A phenylalanine on a loop, with a proline just before it, is the landmark of this site on a methyltransferase type 11 domain-containing protein from Acidobacteriota. The site also takes in a largely hydrophobic helical stretch and a loop tryptophan. A 66-residue minibinder meets it with its first and third helices.

Target sequence: MFSQRSKDFLFAVVSPPVVINHYIKKWTYRGRNPLRLNLGCGTRYIPGYANIDINPFTKSDLWLDARYGLPFAEQSVEAIYSVHTLEHFFPNEMDAVLAECRRVLKSGGGIRVVVPHLGNSIVAYSRGLMDWFINWPRNCESLGGRFTNYVFCDGQHRAAFDFGYLSEILKKAGFSNVTEASVLSSRFISRETMILGETADDHEIDLPRSLYVEAFR

Starting binder: GFNSDFKEIMKKLKEQFKDIDPEIFEKFMELMNYDPDSDDDDYEFTPENMILFWILLLIYVLKKEQ

Predicted starting complex, target first:
Amino acid sequence: MFSQRSKDFLFAVVSPPVVINHYIKKWTYRGRNPLRLNLGCGTRYIPGYANIDINPFTKSDLWLDARYGLPFAEQSVEAIYSVHTLEHFFPNEMDAVLAECRRVLKSGGGIRVVVPHLGNSIVAYSRGLMDWFINWPRNCESLGGRFTNYVFCDGQHRAAFDFGYLSEILKKAGFSNVTEASVLSSRFISRETMILGETADDHEIDLPRSLYVEAFR
Amino acid sequence: GFNSDFKEIMKKLKEQFKDIDPEIFEKFMELMNYDPDSDDDDYEFTPENMILFWILLLIYVLKKEQ
Repeated sequence: MFSQRSKDFLFAVVSPPVVINHYIKKWTYRGRNPLRLNLGCGTRYIPGYANIDINPFTKSDLWLDARYGLPFAEQSVEAIYSVHTLEHFFPNEMDAVLAECRRVLKSGGGIRVVVPHLGNSIVAYSRGLMDWFINWPRNCESLGGRFTNYVFCDGQHRAAFDFGYLSEILKKAGFSNVTEASVLSSRFISRETMILGETADDHEIDLPRSLYVEAFR
Repeated sequence: GFNSDFKEIMKKLKEQFKDIDPEIFEKFMELMNYDPDSDDDDYEFTPENMILFWILLLIYVLKKEQ
């Protein structure tokens, strides 16, 4: 596993091959498009999905940076599943990524987004719930340190979401029927898929660590 | 530093190429005059060496995705 600094270095120096690879994929997927996307798959590989990640060393199907767009045809994709990915984009990058997600989705196609829950993290902080916060990436003994880990993730998180904000940006991107969902419960993603992509721990606690949102084209 | 971050990436590529084609990796190390297992921290990053790294990475990605 790479150190965080080595990951930051990798992403800084690979821009030219990322662009070249995007054009290669655009030619490759002319007329043959995946039906379901796992956008930002990380370690959560889902069989039957096109598993997409920006880290070339992740076990994925497609090395892509969604900031450069998605190399798929308009209205070709039935479903997009994205777990703990969107919070890593700056707001202007997020707008571009969501516009591309909407572009590739079929009419009536859906997106399910899972991100850290800002609102519940503030409640957990206010109640002094040390164990609610995972003690990573830094080893912290203080509540404020645990909160900092969760919200900022050593600088990797560029946005924090409650339902209101995530709903606002999804609607701005042209999605409709934006609803808050819960762990392992979806209008269009199978439970089997969500078991692979989501942490069942949220089902067991009163204050879920993740925010689950669904929306449609 | 830069050299230590790059070495970590090249060690990972070497590991990945073991199952793909280790001869390709070793040929690129020869062309770049680079040894990821060296303790030497004074490697010169020329434009040519950076381009070779980018090509190697693309080869890795394309073969991984086959």

The structures and effects on binding are a prediction model's estimates, presumably reasonable but never measured. Each mutant is built on and compared with the working design, the best so far. Residues belong to the binder unless marked as the target's.

## Mutant 1

E8D, I9E, Q16M and L58Y alter both helices. E8 hydrogen-bonds to target S3 and S6, I9 nestles among target F2, F9, L10 and F57, Q16 touches target F57, and L58 covers target P17, I20 and N21. The mutant is far inferior by the score and has no reliable placement. A charge in the hydrophobic surroundings of position 9 is a plausible cause, though no mutation is isolated.

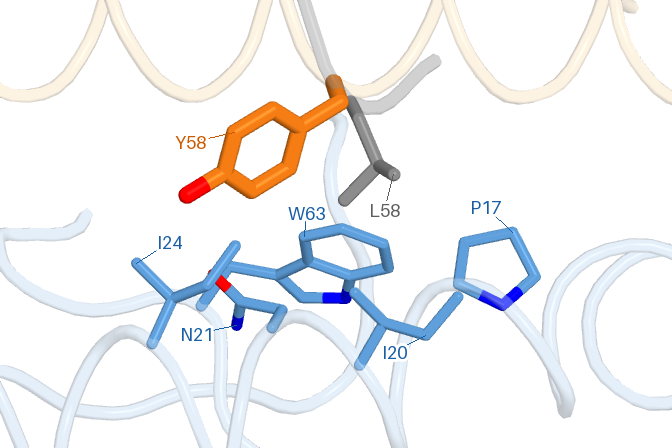
L58Y beside target P17, I20 and N21, with the old side chain gray, the new one orange and target residues blue. Each close-up shows one of several predicted models, with close polar atoms joined by dashes; a bond that most other predictions lack is treated as absent in the text.

## Mutant 2

L13F and Q16E change two neighbors of target F57, while L57I changes a leucine touching target V14, P56 and W63. The score is essentially unchanged, and the working design stays. F13 and E16 still reach target F57, and I57 meets target P17 and W63. I9 loses target F57 and Y60 loses its hydrogen bond to target P56, so gains and losses may cancel.

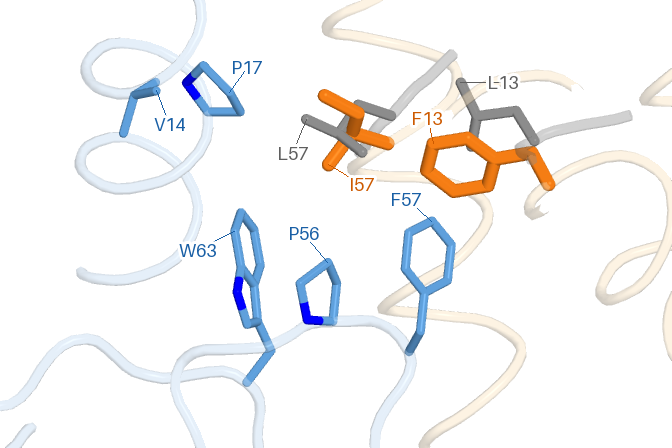
L57I and L13F with target V14, P17, P56, F57 and W63.

## Mutant 3

Here I9E joins F6L, K64Q and E65L. F6, like I9, rests against target F9. K64 hydrogen-bonds to the backbone of target P56 and T58, and E65 forms a salt bridge with target K25. The set is predicted to destabilize the complex severely, leaving no trustworthy pose. Burying glutamate is again suspect, but leucine at 65 also cannot make the salt bridge.

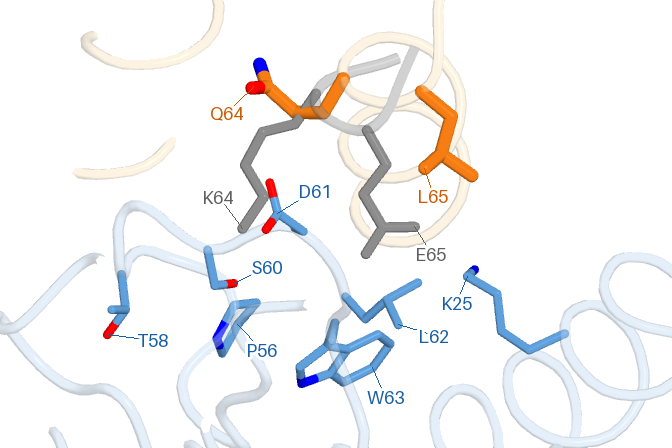
E65L and K64Q, overlaid on the working design's pose, near target K25, P56, T58 and W63.

## Mutant 4

D5E lengthens an aspartate that pairs with target R5 and hydrogen-bonds to target S6. L57P replaces the leucine against target V14, P56 and W63, and L62F enlarges one that grazes target N21, I24 and K25. These are expected to hurt badly, and the model cannot dock the mutant convincingly. Proline lacks the amide hydrogen a helix needs and probably distorts helix 3.

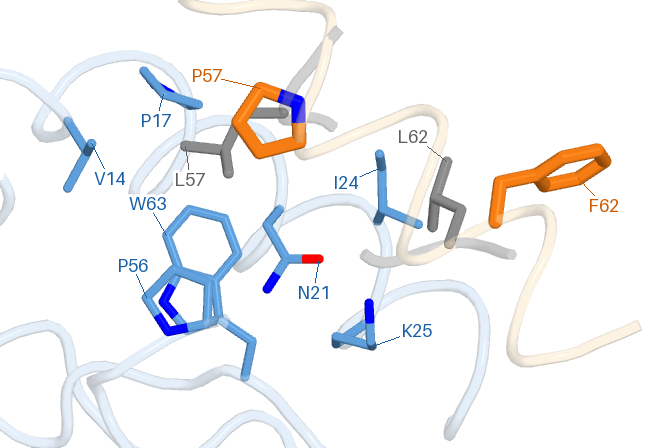
L57P and L62F, overlaid on the working design's pose, near target V14, I24 and W63.

## Mutant 5

L57I now comes alone, reshaping the side chain that touches target V14, P56 and W63. It is superior by the score and enters the working design. I57 keeps only target W63, while F53 gains target V14. Branching nearer the backbone may let helix 3 settle differently, a benefit perhaps masked by the other mutations in mutant 2.

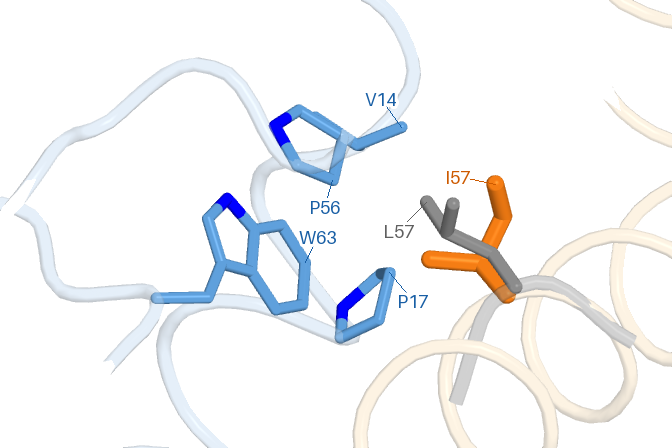
L57I among target V14, P17, P56 and W63.

## Mutant 6

D5E, F6M and E8K all lie in helix 1. D5 and E8 hydrogen-bond to target S6, D5 also pairs with target R5, F6 touches target F9, and E8 touches target F2. The trio is predicted to stabilize the complex and is carried forward. E5 and K8 keep the bonds to target S6, although the salt bridge and the contact with target F2 disappear. Flexible M6 spans target F9 and V13, which may improve the fit, but the credit belongs to the set.

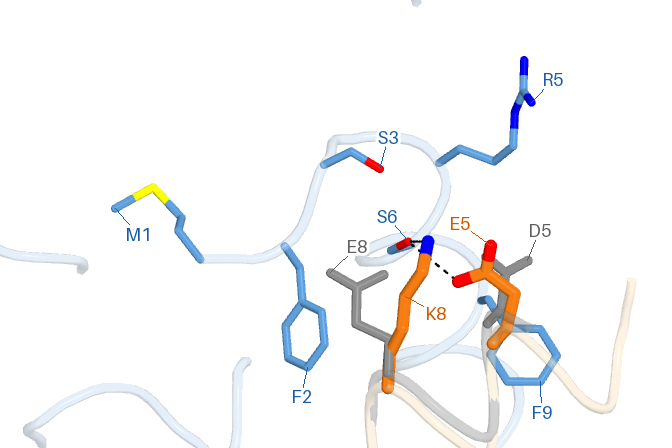
D5E and E8K near target F2, R5, S6 and F9.

## Mutant 7

K12E reverses the charge of a side chain lying against target F2 and F57. The score hardly moves, and the mutation is set aside. E12 touches the same rings, and I9 picks up target F2. The contact probably relies on the carbon stem that lysine and glutamate share.

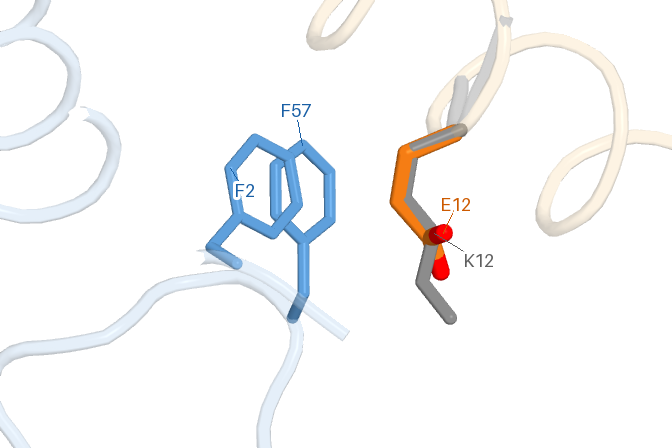
K12E beside target F2 and F57.

## Mutant 8

F2L removes the binder's aromatic ring from its contact with target F9. This single mutation is expected to hurt greatly. L2 finds no lasting partner, M6 and I9 both lose target F9, and K8 loses its bond to target S6. The ring appears to hold the start of helix 1 in place in a way the smaller leucine cannot.

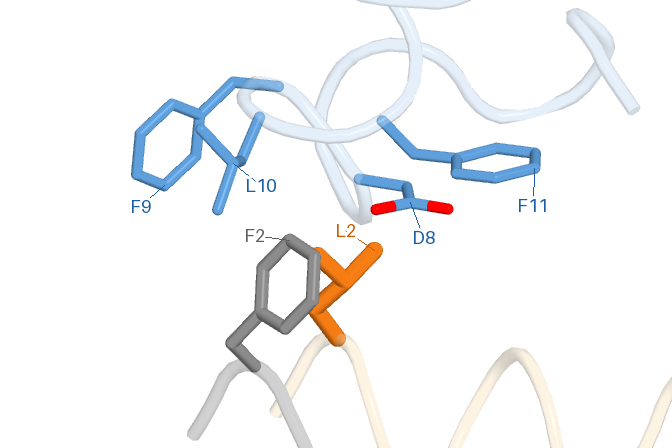
F2L near target D8, F9, L10 and F11.

## Mutant 9

K12P and L13G replace two residues touching target F57, and L58Y replaces the leucine over target P17, I20 and N21. By the score the result is far inferior, with no credible binding arrangement. Adjacent proline and glycine likely disrupt helix 1. Tyrosine may also crowd position 58, but neither here nor in mutant 1 is it tested alone.

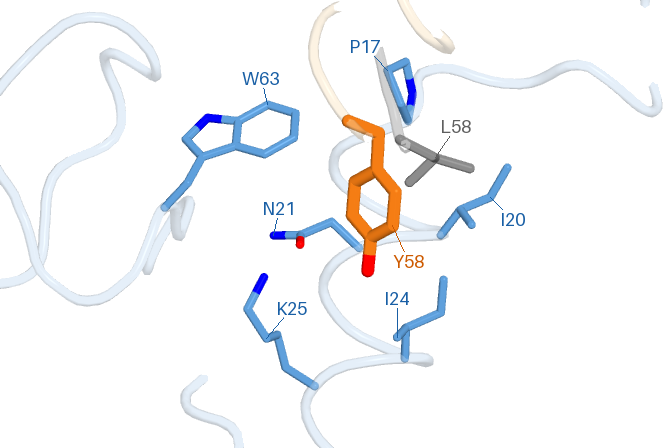
L58Y with target P17, I20, N21 and W63.

## Mutant 10

Y60F strips the hydroxyl from a tyrosine that hydrogen-bonds to the backbone of target P56 and leans on target F57. Predicted stability holds level, so the working design is kept. F60 retains target F57 without the hydrogen bond, and I9 gains target F2. The ring seems to matter more than its hydroxyl.

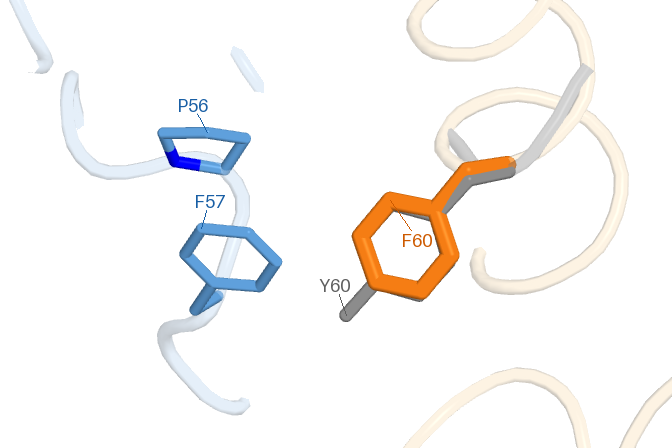
Y60F beside target P56 and F57.

## Mutant 11

F2Q, I9L, L13I and Y60D alter residues around two target rings: the binder's F2 and I9 touch target F9, while I9, L13 and Y60 touch target F57. A large destabilization is predicted, and the binder's position becomes uncertain. Losing the ring at position 2 could suffice, given mutant 8, and aspartate at 60 removes another.

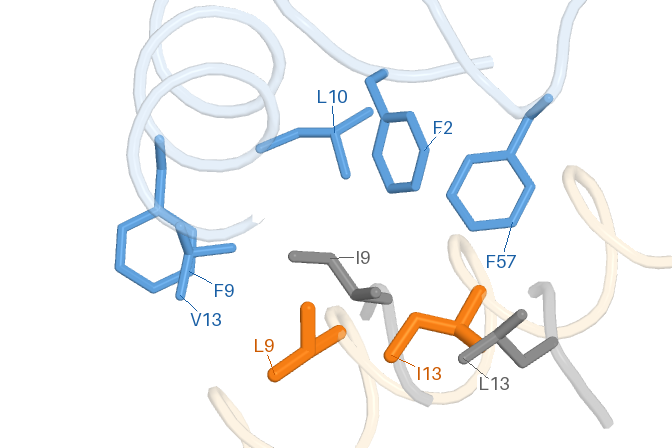
I9L and L13I, overlaid on the working design's pose, near target F2, F9, L10 and F57.

## Mutant 12

K12E and Y60F, both neighbors of target F57, return with D21N and L62F. D21 sits in a loop without a persistent target partner, and L62 touches target I24. The combination is expected to help and becomes the working design. E12 and F60 keep their aromatic partners, I57 gains target P17, and neither N21 nor F62 holds a contact. K12E and Y60F were each neutral alone, and the contacts do not clearly explain the gain.

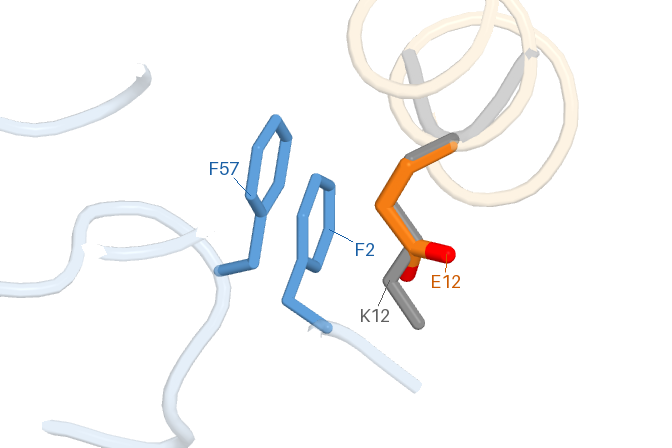
K12E next to target F2 and F57.

## Mutant 13

The mutations are F2K, E5Q, Q16G and K64M. The binder's F2 and E5 touch target F9, E5 bonds to target S6, Q16 brushes target F57, and K64 bonds to the target's loop backbone. The mutant scores as far inferior and yields no dependable pose. The missing ring at position 2 is again a likely cause, and methionine cannot supply the hydrogen bonds of K64.

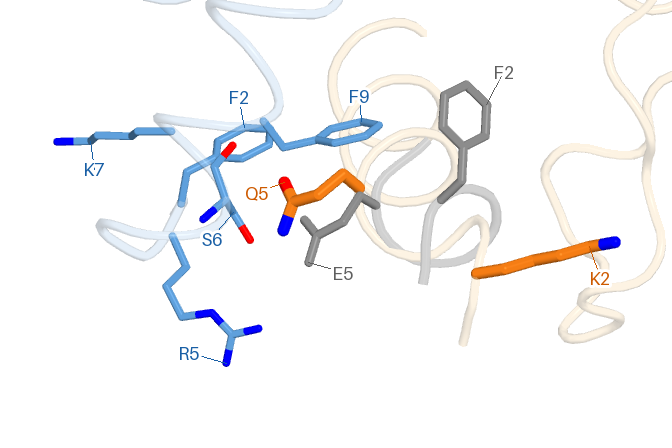
E5Q and F2K, overlaid on the working design's pose, near target R5, S6 and F9.

## Mutant 14

E12Q and L13F change residues against target F57, and I57Y enlarges the isoleucine among target V14, P17 and W63. Together they are predicted to destabilize the complex markedly. Yet Q12 and F13 keep their partners, and Y57 reaches target L10, V14, P56 and W63. Other contacts appear, while target P17 is lost from position 57 and E65 loses target D61. The contacts offer no clear explanation, though tyrosine may be too bulky here.

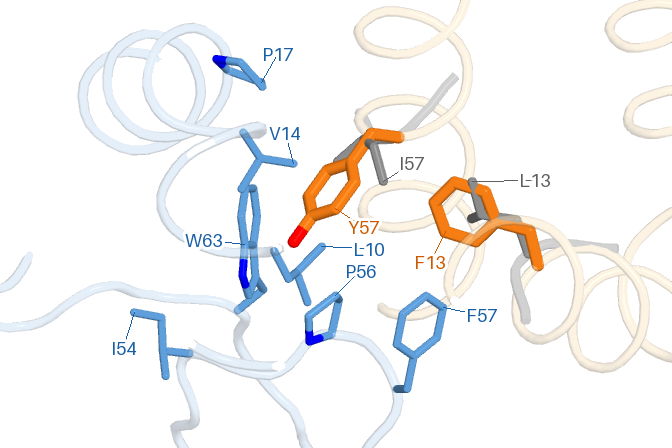
I57Y and L13F with target L10, V14, P56, F57 and W63.

## Mutant 15

E5R and E12K reverse the charges beside target S6 and target F57 respectively, and I57P replaces the contact with target V14, P17 and W63. The changes are expected to hurt heavily, and no convincing complex emerges. Earlier working designs carry K12, so suspicion falls on proline in helix 3, as in mutant 4, or on arginine approaching target R5.

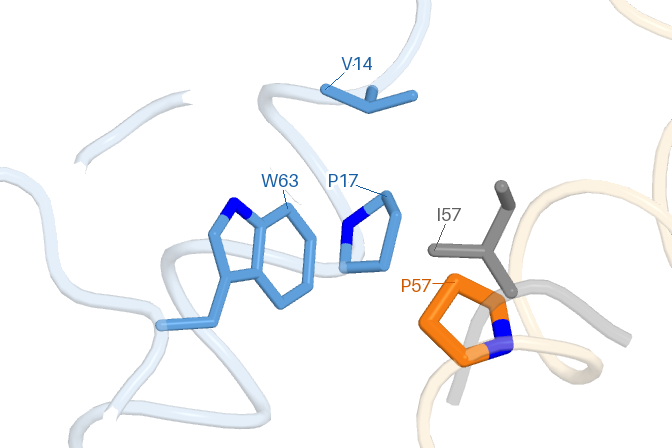
I57P, overlaid on the working design's pose, near target V14, P17 and W63.

## Mutant 16

F2W and F53W enlarge rings that touch target F9 and target V13 and V14, respectively. Q16Y and F60V change a faint and a firmer contact with target F57. This mutant is far inferior by the score, its placement unresolved. The tryptophans may not fit, and valine may leave a gap, but the effects cannot be separated.

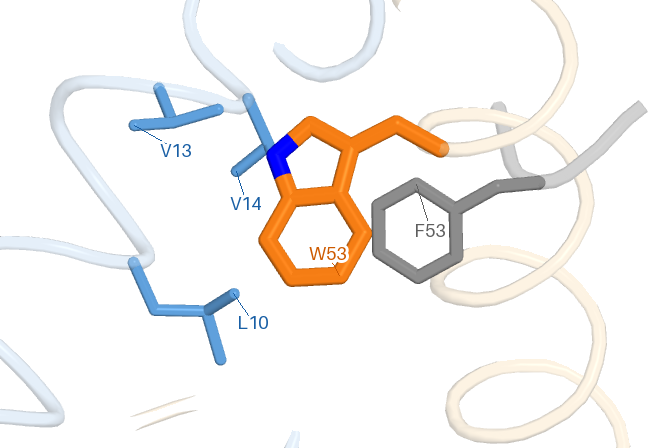
F53W near target L10, V13 and V14.

## What the target favors

The best design overall is mutant 12, carrying D5E, F6M, E8K, K12E, D21N, L57I, Y60F and L62F. It is far superior to the start by the score, with a confidently predicted interface.

Final binder: GFNSEMKKIMKELKEQFKDINPEIFEKFMELMNYDPDSDDDDYEFTPENMILFWILILIFVFKKEQ

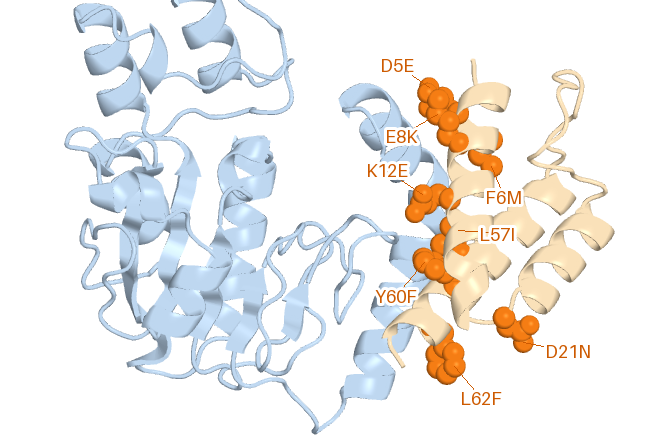
The whole final complex, with the target pale blue, the binder pale orange and side chains that differ from the start as orange spheres.

On helix 1, the predictions favor phenylalanine at position 2 against target F9, backed by hydrophobic M6 and I9. Positions 5 and 8 suit polar side chains that can bond to target S6. Around target F57, they favor hydrophobic L13 and a ring at 60, with or without a hydroxyl, while position 12 accepts either charge.

On helix 3, isoleucine is preferred to leucine at 57, facing target W63. F53, W54, L58 and V61 cover the hydrophobic surface formed by target V13, V14, P16, P17, I20 and W63. K64 bonds to the target's loop backbone, and E65 pairs with target K25. These residues persist in every working design, but none is tested alone.

The clearest thing to avoid is losing the phenylalanine at position 2. On the weaker evidence of combined mutations, the predictions also disfavor charge at 9, proline or glycine within the contacting helices, and tyrosine at 57 or 58.